Student: Which surface of the target does this binder cover?

Tutor: The target is a bacterial DUF4258 domain-containing protein. The binder, an 89-residue miniprotein, lays its strands across a helix near the target's N-terminus, the neighbouring sheet and loops, and the start of a helix near the C-terminus. All the structures and changes in binding here are computed, not measured.

Student: The target sequence is: MRIIYTRHFCEQLEERKRNSPVPLTIELIEDTIKNPDLVMQDPKYSKREWRIKKVAGRCFKVIVEDMGKEIVAITLMFDRTLRRKGLCR

The starting binder is: MKVYDDDKVKIVLEKQESSNGEMVWLWVFLKSLNTIIDIMANKNLKDVDFYGDGFDLEEVKEIIKELLKNYPELDEEIREIFKKVLELK

Predicted starting complex, target first:
Amino acid sequence: MRIIYTRHFCEQLEERKRNSPVPLTIELIEDTIKNPDLVMQDPKYSKREWRIKKVAGRCFKVIVEDMGKEIVAITLMFDRTLRRKGLCR
Amino acid sequence: MKVYDDDKVKIVLEKQESSNGEMVWLWVFLKSLNTIIDIMANKNLKDVDFYGDGFDLEEVKEIIKELLKNYPELDEEIREIFKKVLELK
């Protein structure tokens, strides 16, 4: 599986690393994309998926576009709405 | 790329070319809350949406109203996108 990181993704990663509740390592990001605990369809963009890893009771979410031969990593966040719904226990 | 960065907020406007045309990212890092509102739009601003660390639409709108009030010097393009978010339903 080939993963492409956009410039926007890289800027978001660098900004979030400074105060992240967990270490935002490339290993965590790749594991989230390749071996997610949850996969959800983006409600607006049909080519986008939410790839979610449960980390320390939080929902680490990477938004991707799956292009078949490659996956494009668009952005990342800790999704508090999914956490409040209990999806990352 | 346009960047506003002070002790309370970082606001970045960036344009990213893709195979489907130019995409506009406007993201707002709220430093005291350690959260990001990640706004995206197409180049003609007809389709504007956001991802925001678990903020709902009304919360995002209130944050944007405060930004427009407290930062009247923000670039016109940034202000236009903020106003489009205020129009979302």

Each replacement is made in the working design, the best binder so far. In W25M, the old tryptophan on strand 3 rests against the target's His8 and Ile74. Does the replacement weaken the predicted interaction?

Tutor: Yes, it weakens it. Methionine reaches His8 but not Ile74, and binder Met40 and Tyr51 lose packing too. A broad ring probably spans this patch better than a thin chain. Trp25 stays.

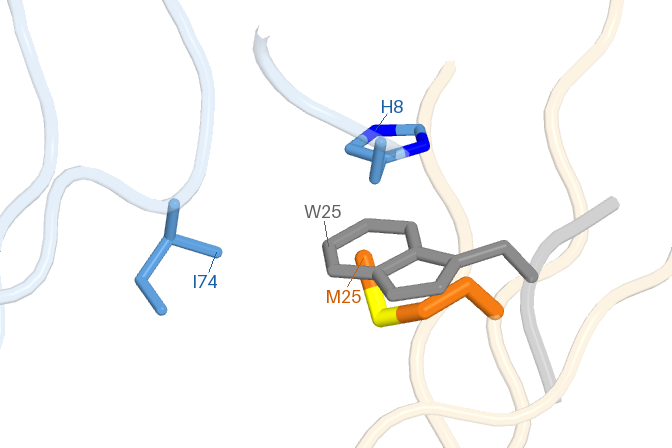
W25M beside target His8 and Ile74, with the old side chain gray, the new one orange and target residues blue. Throughout, dashed lines are the polar contacts of just the one model drawn; some don't hold up in repeat predictions, and the text doesn't count them.

Student: Next is G54E, in a loop where the glycine backbone hydrogen-bonds to target Arg84. Determine whether predicted binding rises.

Tutor: No, it falls, so Gly54 stays. Glutamate forms a salt bridge with target Arg80, but the bond to Arg84 disappears. The loop may need a backbone shape that glycine adopts more easily.

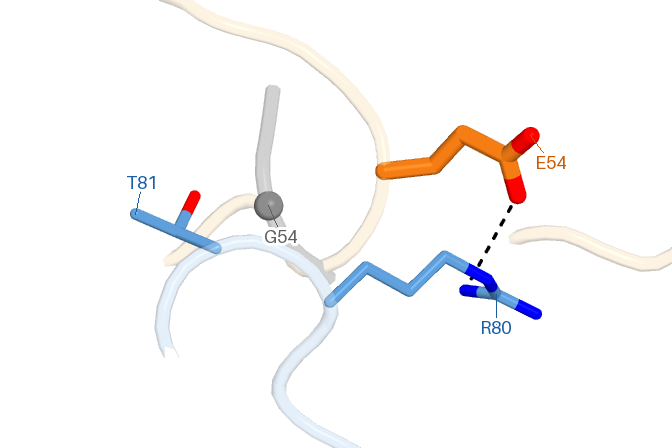
G54E with target Arg80 and Thr81.

Student: Glu14, on strand 2, hydrogen-bonds to and leans on target His8, near the like-charged Glu11. How does predicted affinity change with E14T?

Tutor: It falls, and Glu14 is kept. Threonine only grazes His8 and Glu11. Removing the repulsion apparently cannot make up for losing a contact and forming nothing in its place.

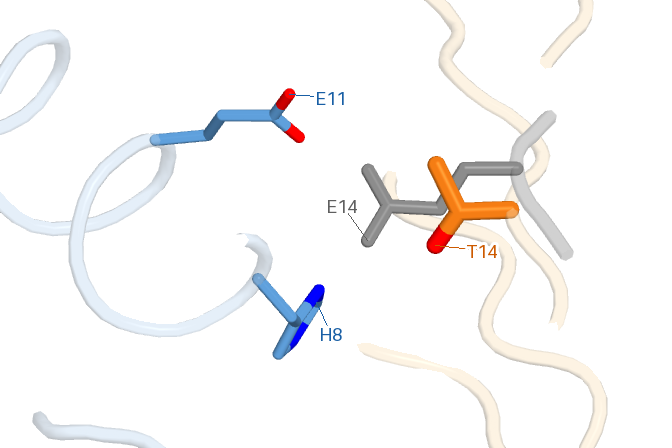
E14T with target His8 and Glu11.

Student: Trp27, on strand 3, lies against the target helix at His8, Gln12 and Glu15. Compared with the working design, does W27Y improve modelled binding?

Tutor: No, it declines sharply, and Trp27 stays. The complex has no reliable pose, so new contacts are unknown. Perhaps tyrosine's single ring covers too little of the helix.

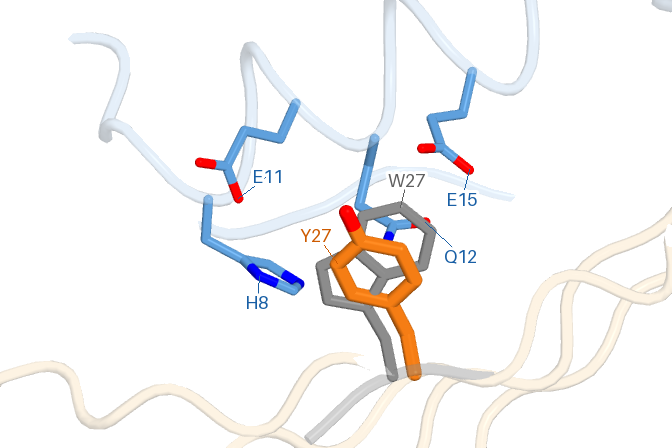
W27Y with target His8, Glu11, Gln12 and Glu15.

Student: Asn34, on strand 4, touches target Asn19 and hydrogen-bonds to its backbone. Does N34K weaken the predicted interaction?

Tutor: Yes, greatly, and the binder's placement becomes uncertain. Lysine probably cannot mimic the short amide's bond, and it brings positive charge toward a region rich in arginine. Asn34 remains.

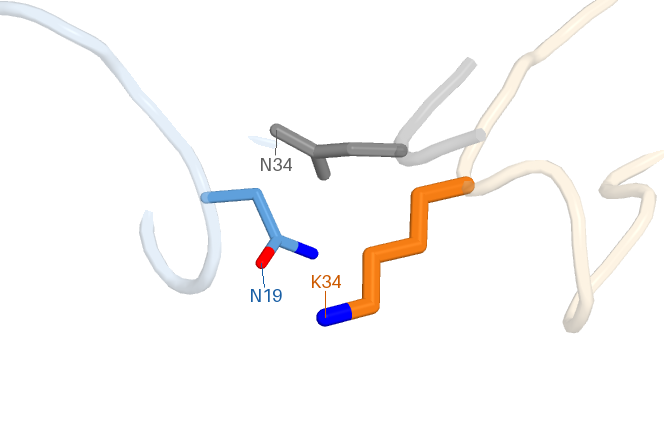
N34K with target Asn19.

Student: The binder's loop residue Asn20 has no lasting contact with the target. Does computed binding rise after N20S?

Tutor: Yes, it rises, and Ser20 joins the working design. Serine makes no lasting contact here either, so the contacts do not explain the gain.

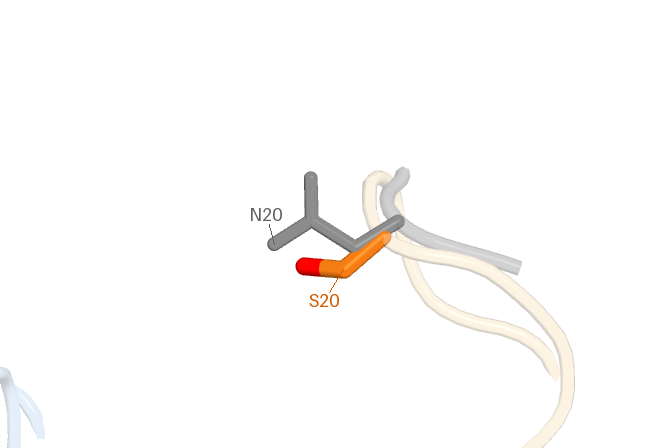
N20S, with no target residue close enough to draw.

Student: Asp49, on strand 5, sits against target Lys44. Describe the change in predicted affinity from D49T.

Tutor: It falls steeply. Threonine touches Lys44 and Tyr45, but it is uncharged, and the surroundings shift: binder Tyr51 loses its hydrogen bond to Arg48 and its packing on Thr75. An acid beside the lysine probably helps position this strand, and Asp49 is retained.

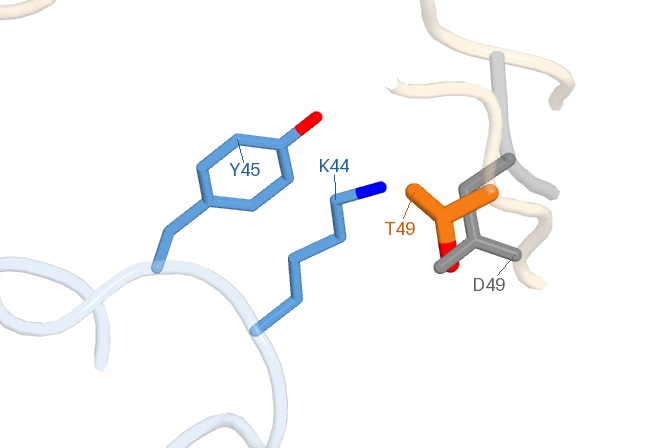
D49T with target Lys44 and Tyr45.

Student: Phe29, on strand 3, rests on target Glu15. Is the F29Y version predicted to bind better than the working design?

Tutor: Yes, binding improves, and Tyr29 is carried forward. The ring still covers Glu15, while the added hydroxyl can explain a new hydrogen bond to target Asn19. It likely helps because it costs none of that packing.

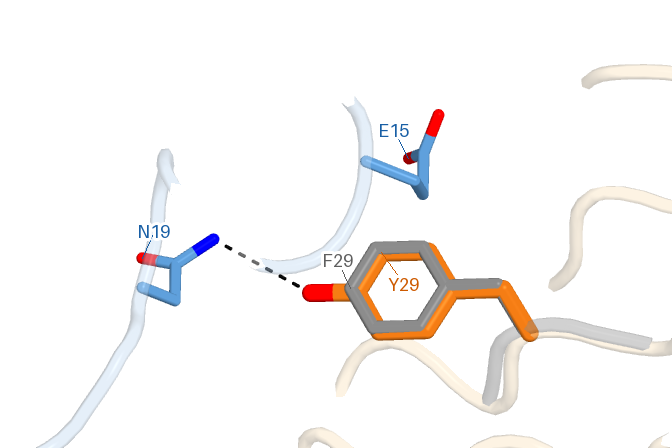
F29Y with target Glu15 and Asn19.

Student: Tyr51, on strand 5, hydrogen-bonds to target Asp42 and Arg48 and lies over Ile63, Thr75 and Met77. Does Y51H weaken the modelled interaction?

Tutor: Yes, severely, leaving no dependable pose. Histidine is shorter and more polar, so it probably cannot both cover that largely nonpolar floor and reach the charged rim. Tyr51 stays.

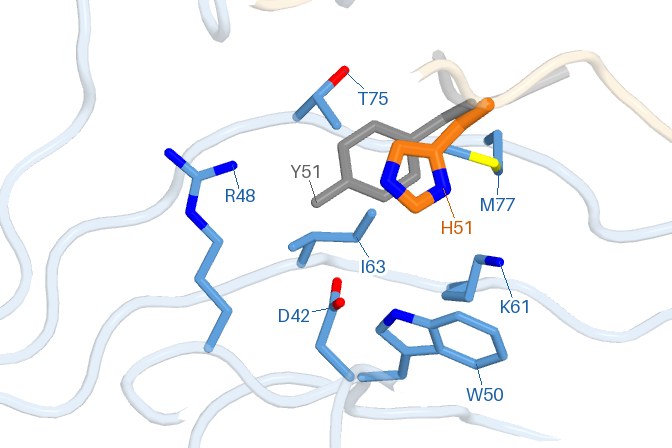
Y51H among target residues including Asp42, Arg48, Ile63, Thr75 and Met77.

Student: In the working design, Gln16 on strand 2 hydrogen-bonds to the backbone of target His8. Determine whether predicted binding rises after Q16E.

Tutor: Yes, it rises, and Glu16 is adopted. It bonds to the backbone of both Arg7 and His8 and leans on Arg7. These residues begin a helix, where exposed backbone NH groups and the helix dipole tend to suit a carboxylate, which may explain the gain.

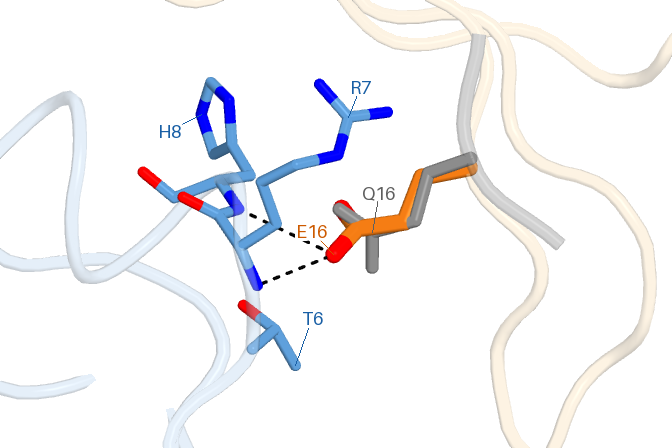
Q16E with target Thr6, Arg7 and His8.

Student: Y29N and I36L come together. Tyr29 contacts target Glu15 and Asn19, while Ile36 on strand 4 lies against Gln12 and Arg16. What happens to predicted affinity?

Tutor: It falls a long way, and neither is kept. Asn29 bonds to Glu15 but misses Asn19, while Leu36 touches Glu15 and Arg16 but leaves Gln12. Poorer coverage of the helix is plausible, though the two effects cannot be separated.

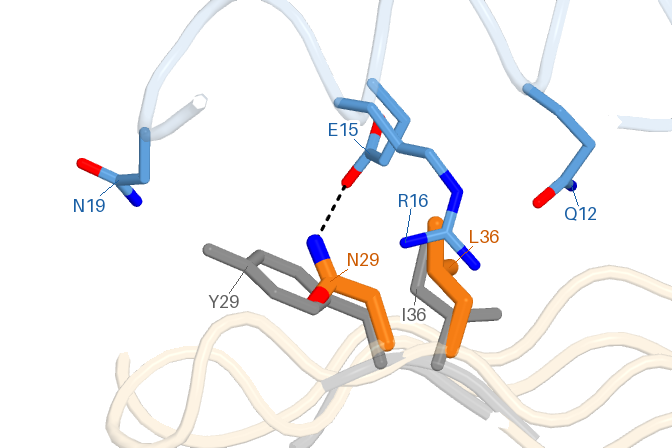
Y29N and I36L with target Gln12, Glu15, Arg16 and Asn19.

Student: Another pair is E16A and D47H. Glu16 holds the target backbone at Arg7 and His8, and the loop residue Asp47 forms a salt bridge with target Lys44. Does modelled binding improve on the working design?

Tutor: No, it declines heavily, with no trustworthy pose. Both replacements remove an acid from a well-matched site, so either or both could be responsible. Both acids stay.

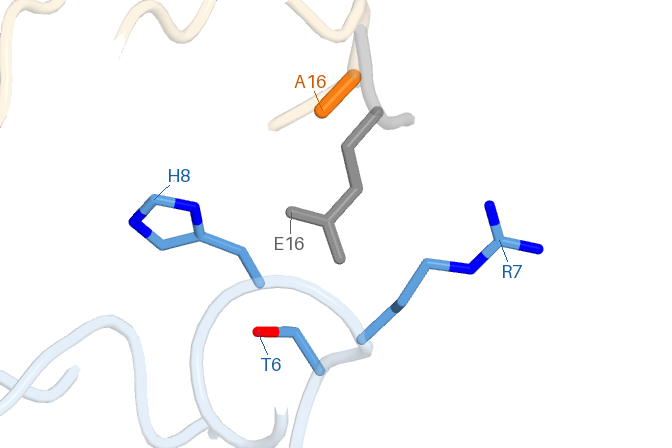
E16A with target Thr6, Arg7 and His8.

Student: Now E14D, S19P and D38S. Glu14 bonds to target His8, the binder's loop residue Ser19 has no stable partner, and Asp38 on strand 4 bonds to His8 and Thr75. Do they weaken the predicted interaction?

Tutor: No, it tightens, and all three are carried forward. Asp14 forms a salt bridge with target Arg7, though it remains near Glu11. Pro19 settles onto target Ile4 and Val72, while Ser38 only brushes His8 and Gln12. Binder Trp27 also gains a hydrogen bond to Glu11. Unlike threonine, aspartate at 14 finds a new partner, but no single replacement can take the credit.

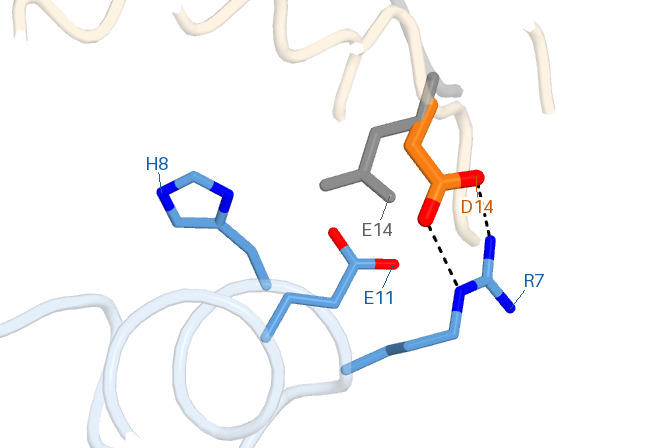
E14D with target Arg7, His8 and Glu11.

Student: So Trp27 now bonds to target Glu11 as well as covering His8, Gln12 and Glu15. Does computed binding rise after W27M?

Tutor: No, it falls sharply. Methionine keeps Gln12 and Glu15 but loses His8 and Glu11, and binder Tyr29 lets go of Asn19. Together with the tyrosine result, this suggests the site favors tryptophan's wide ring system, perhaps also its NH. Trp27 stays.

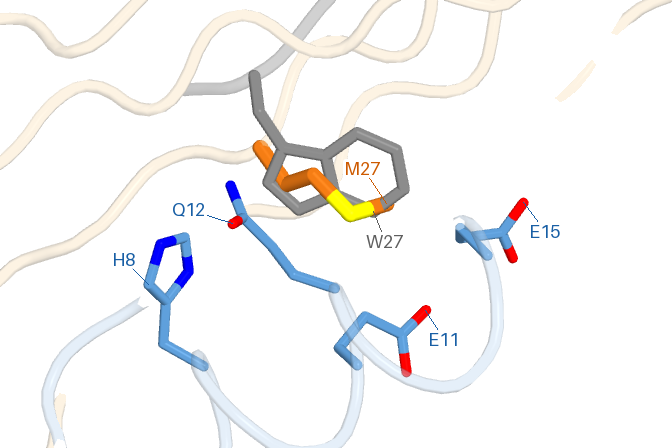
W27M with target His8, Glu11, Gln12 and Glu15.

Student: Met40, on strand 4, rests on target Tyr45. Describe the change in predicted affinity from M40I.

Tutor: It drops a great deal, so Met40 remains. Isoleucine still touches Tyr45, but binder Pro19, Trp27 and Tyr51 lose their contacts with Ile4, Glu11 and Thr75, respectively. The stiffer, branched side chain may shift how the whole binder sits.

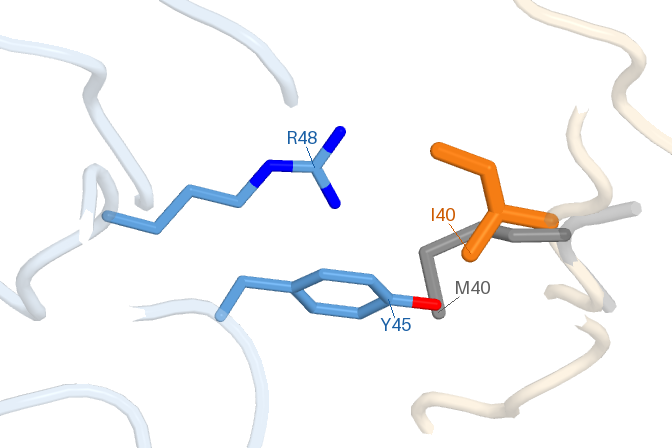
M40I with target Tyr45 and Arg48.

Student: Consider M1L, P19G and Y51A together. Binder Met1 skims target Glu11, Pro19 rests on Ile4 and Val72, and Tyr51 fills its site between Asp42, Arg48 and the target sheet. Is predicted binding better than in the working design?

Tutor: No, it declines greatly, no firm pose emerges, and none is kept. Losing Tyr51 is a reasonable suspect given the histidine result, but glycine also removes the proline's packing and rigidity, so the cause is not isolated.

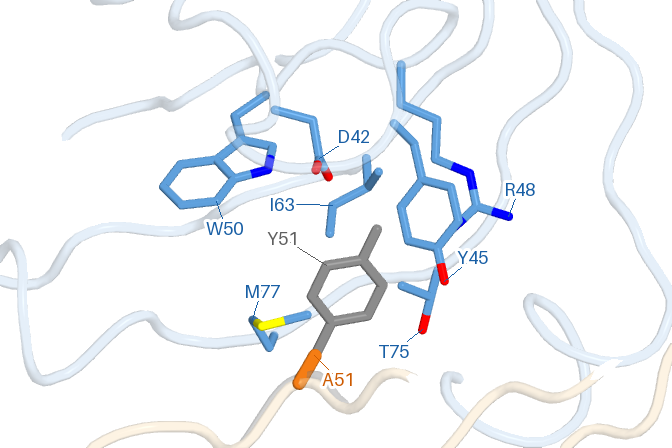
Y51A laid onto the earlier design's pose, among target residues including Asp42, Arg48, Ile63, Thr75 and Met77.

Student: G52S and E80K alter the binder's strand 5 and second helix, where neither old residue has a persistent target contact. Do they weaken the modelled interaction?

Tutor: No, it tightens, and both are kept. Ser52 barely reaches target Met77, and Lys80 has no lasting partner on the target. The contacts offer little explanation, though serine generally suits a strand better than glycine.

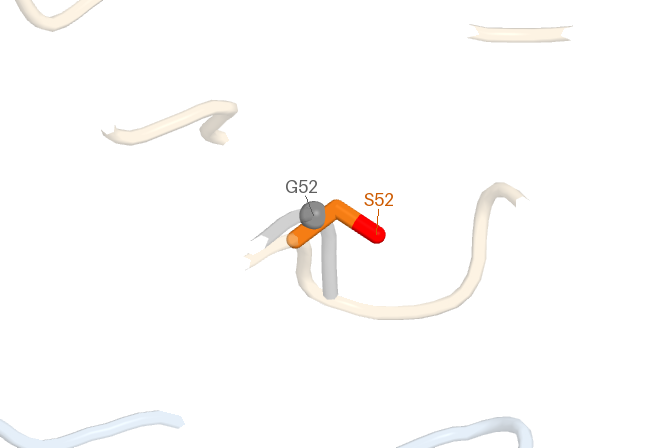
G52S, with no target residue close enough to draw.

Student: Which design is best overall?

Tutor: This last one, carrying E14D, Q16E, S19P, N20S, F29Y, D38S, G52S and E80K. It is predicted to bind far better than the starting binder, and its modelled interface is confident.

Its sequence is: MKVYDDDKVKIVLDKEESPSGEMVWLWVYLKSLNTIISIMANKNLKDVDFYSDGFDLEEVKEIIKELLKNYPELDEEIRKIFKKVLELK

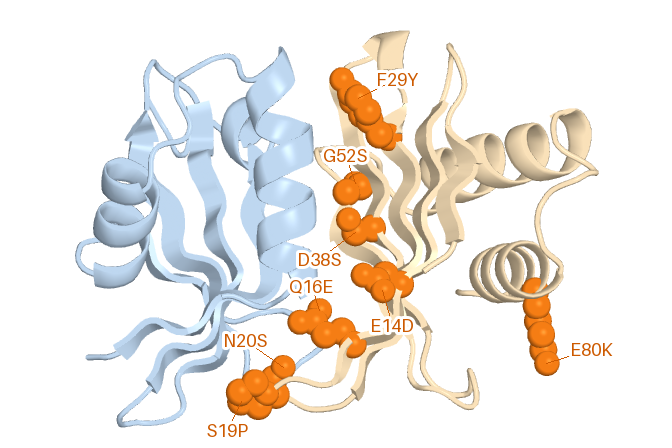
The whole final complex, with the target pale blue, the binder pale orange and side chains that differ from the start as orange spheres.

Student: What does this target want from a binder?

Tutor: The predictions favor large aromatic side chains: Trp25 over target His8 and Ile74, Trp27 along the first helix, Tyr29 reaching from Glu15 to Asn19, and Tyr51 linking the nonpolar sheet surface to Asp42 and Arg48. They favor acids in particular places, with Glu16 at the start of the target helix and Asp49 beside Lys44. Elsewhere they prefer a short amide at binder position 34, flexible methionine at 40 and glycine at 54. Asp14 near target Arg7 and Pro19 on Ile4 and Val72 look useful, but are supported only as part of a group.

The predictions disfavor shrinking the aromatics, removing those acids, branching at position 40, and trading the hydrogen bonds at 34 and 54 for long, charged side chains.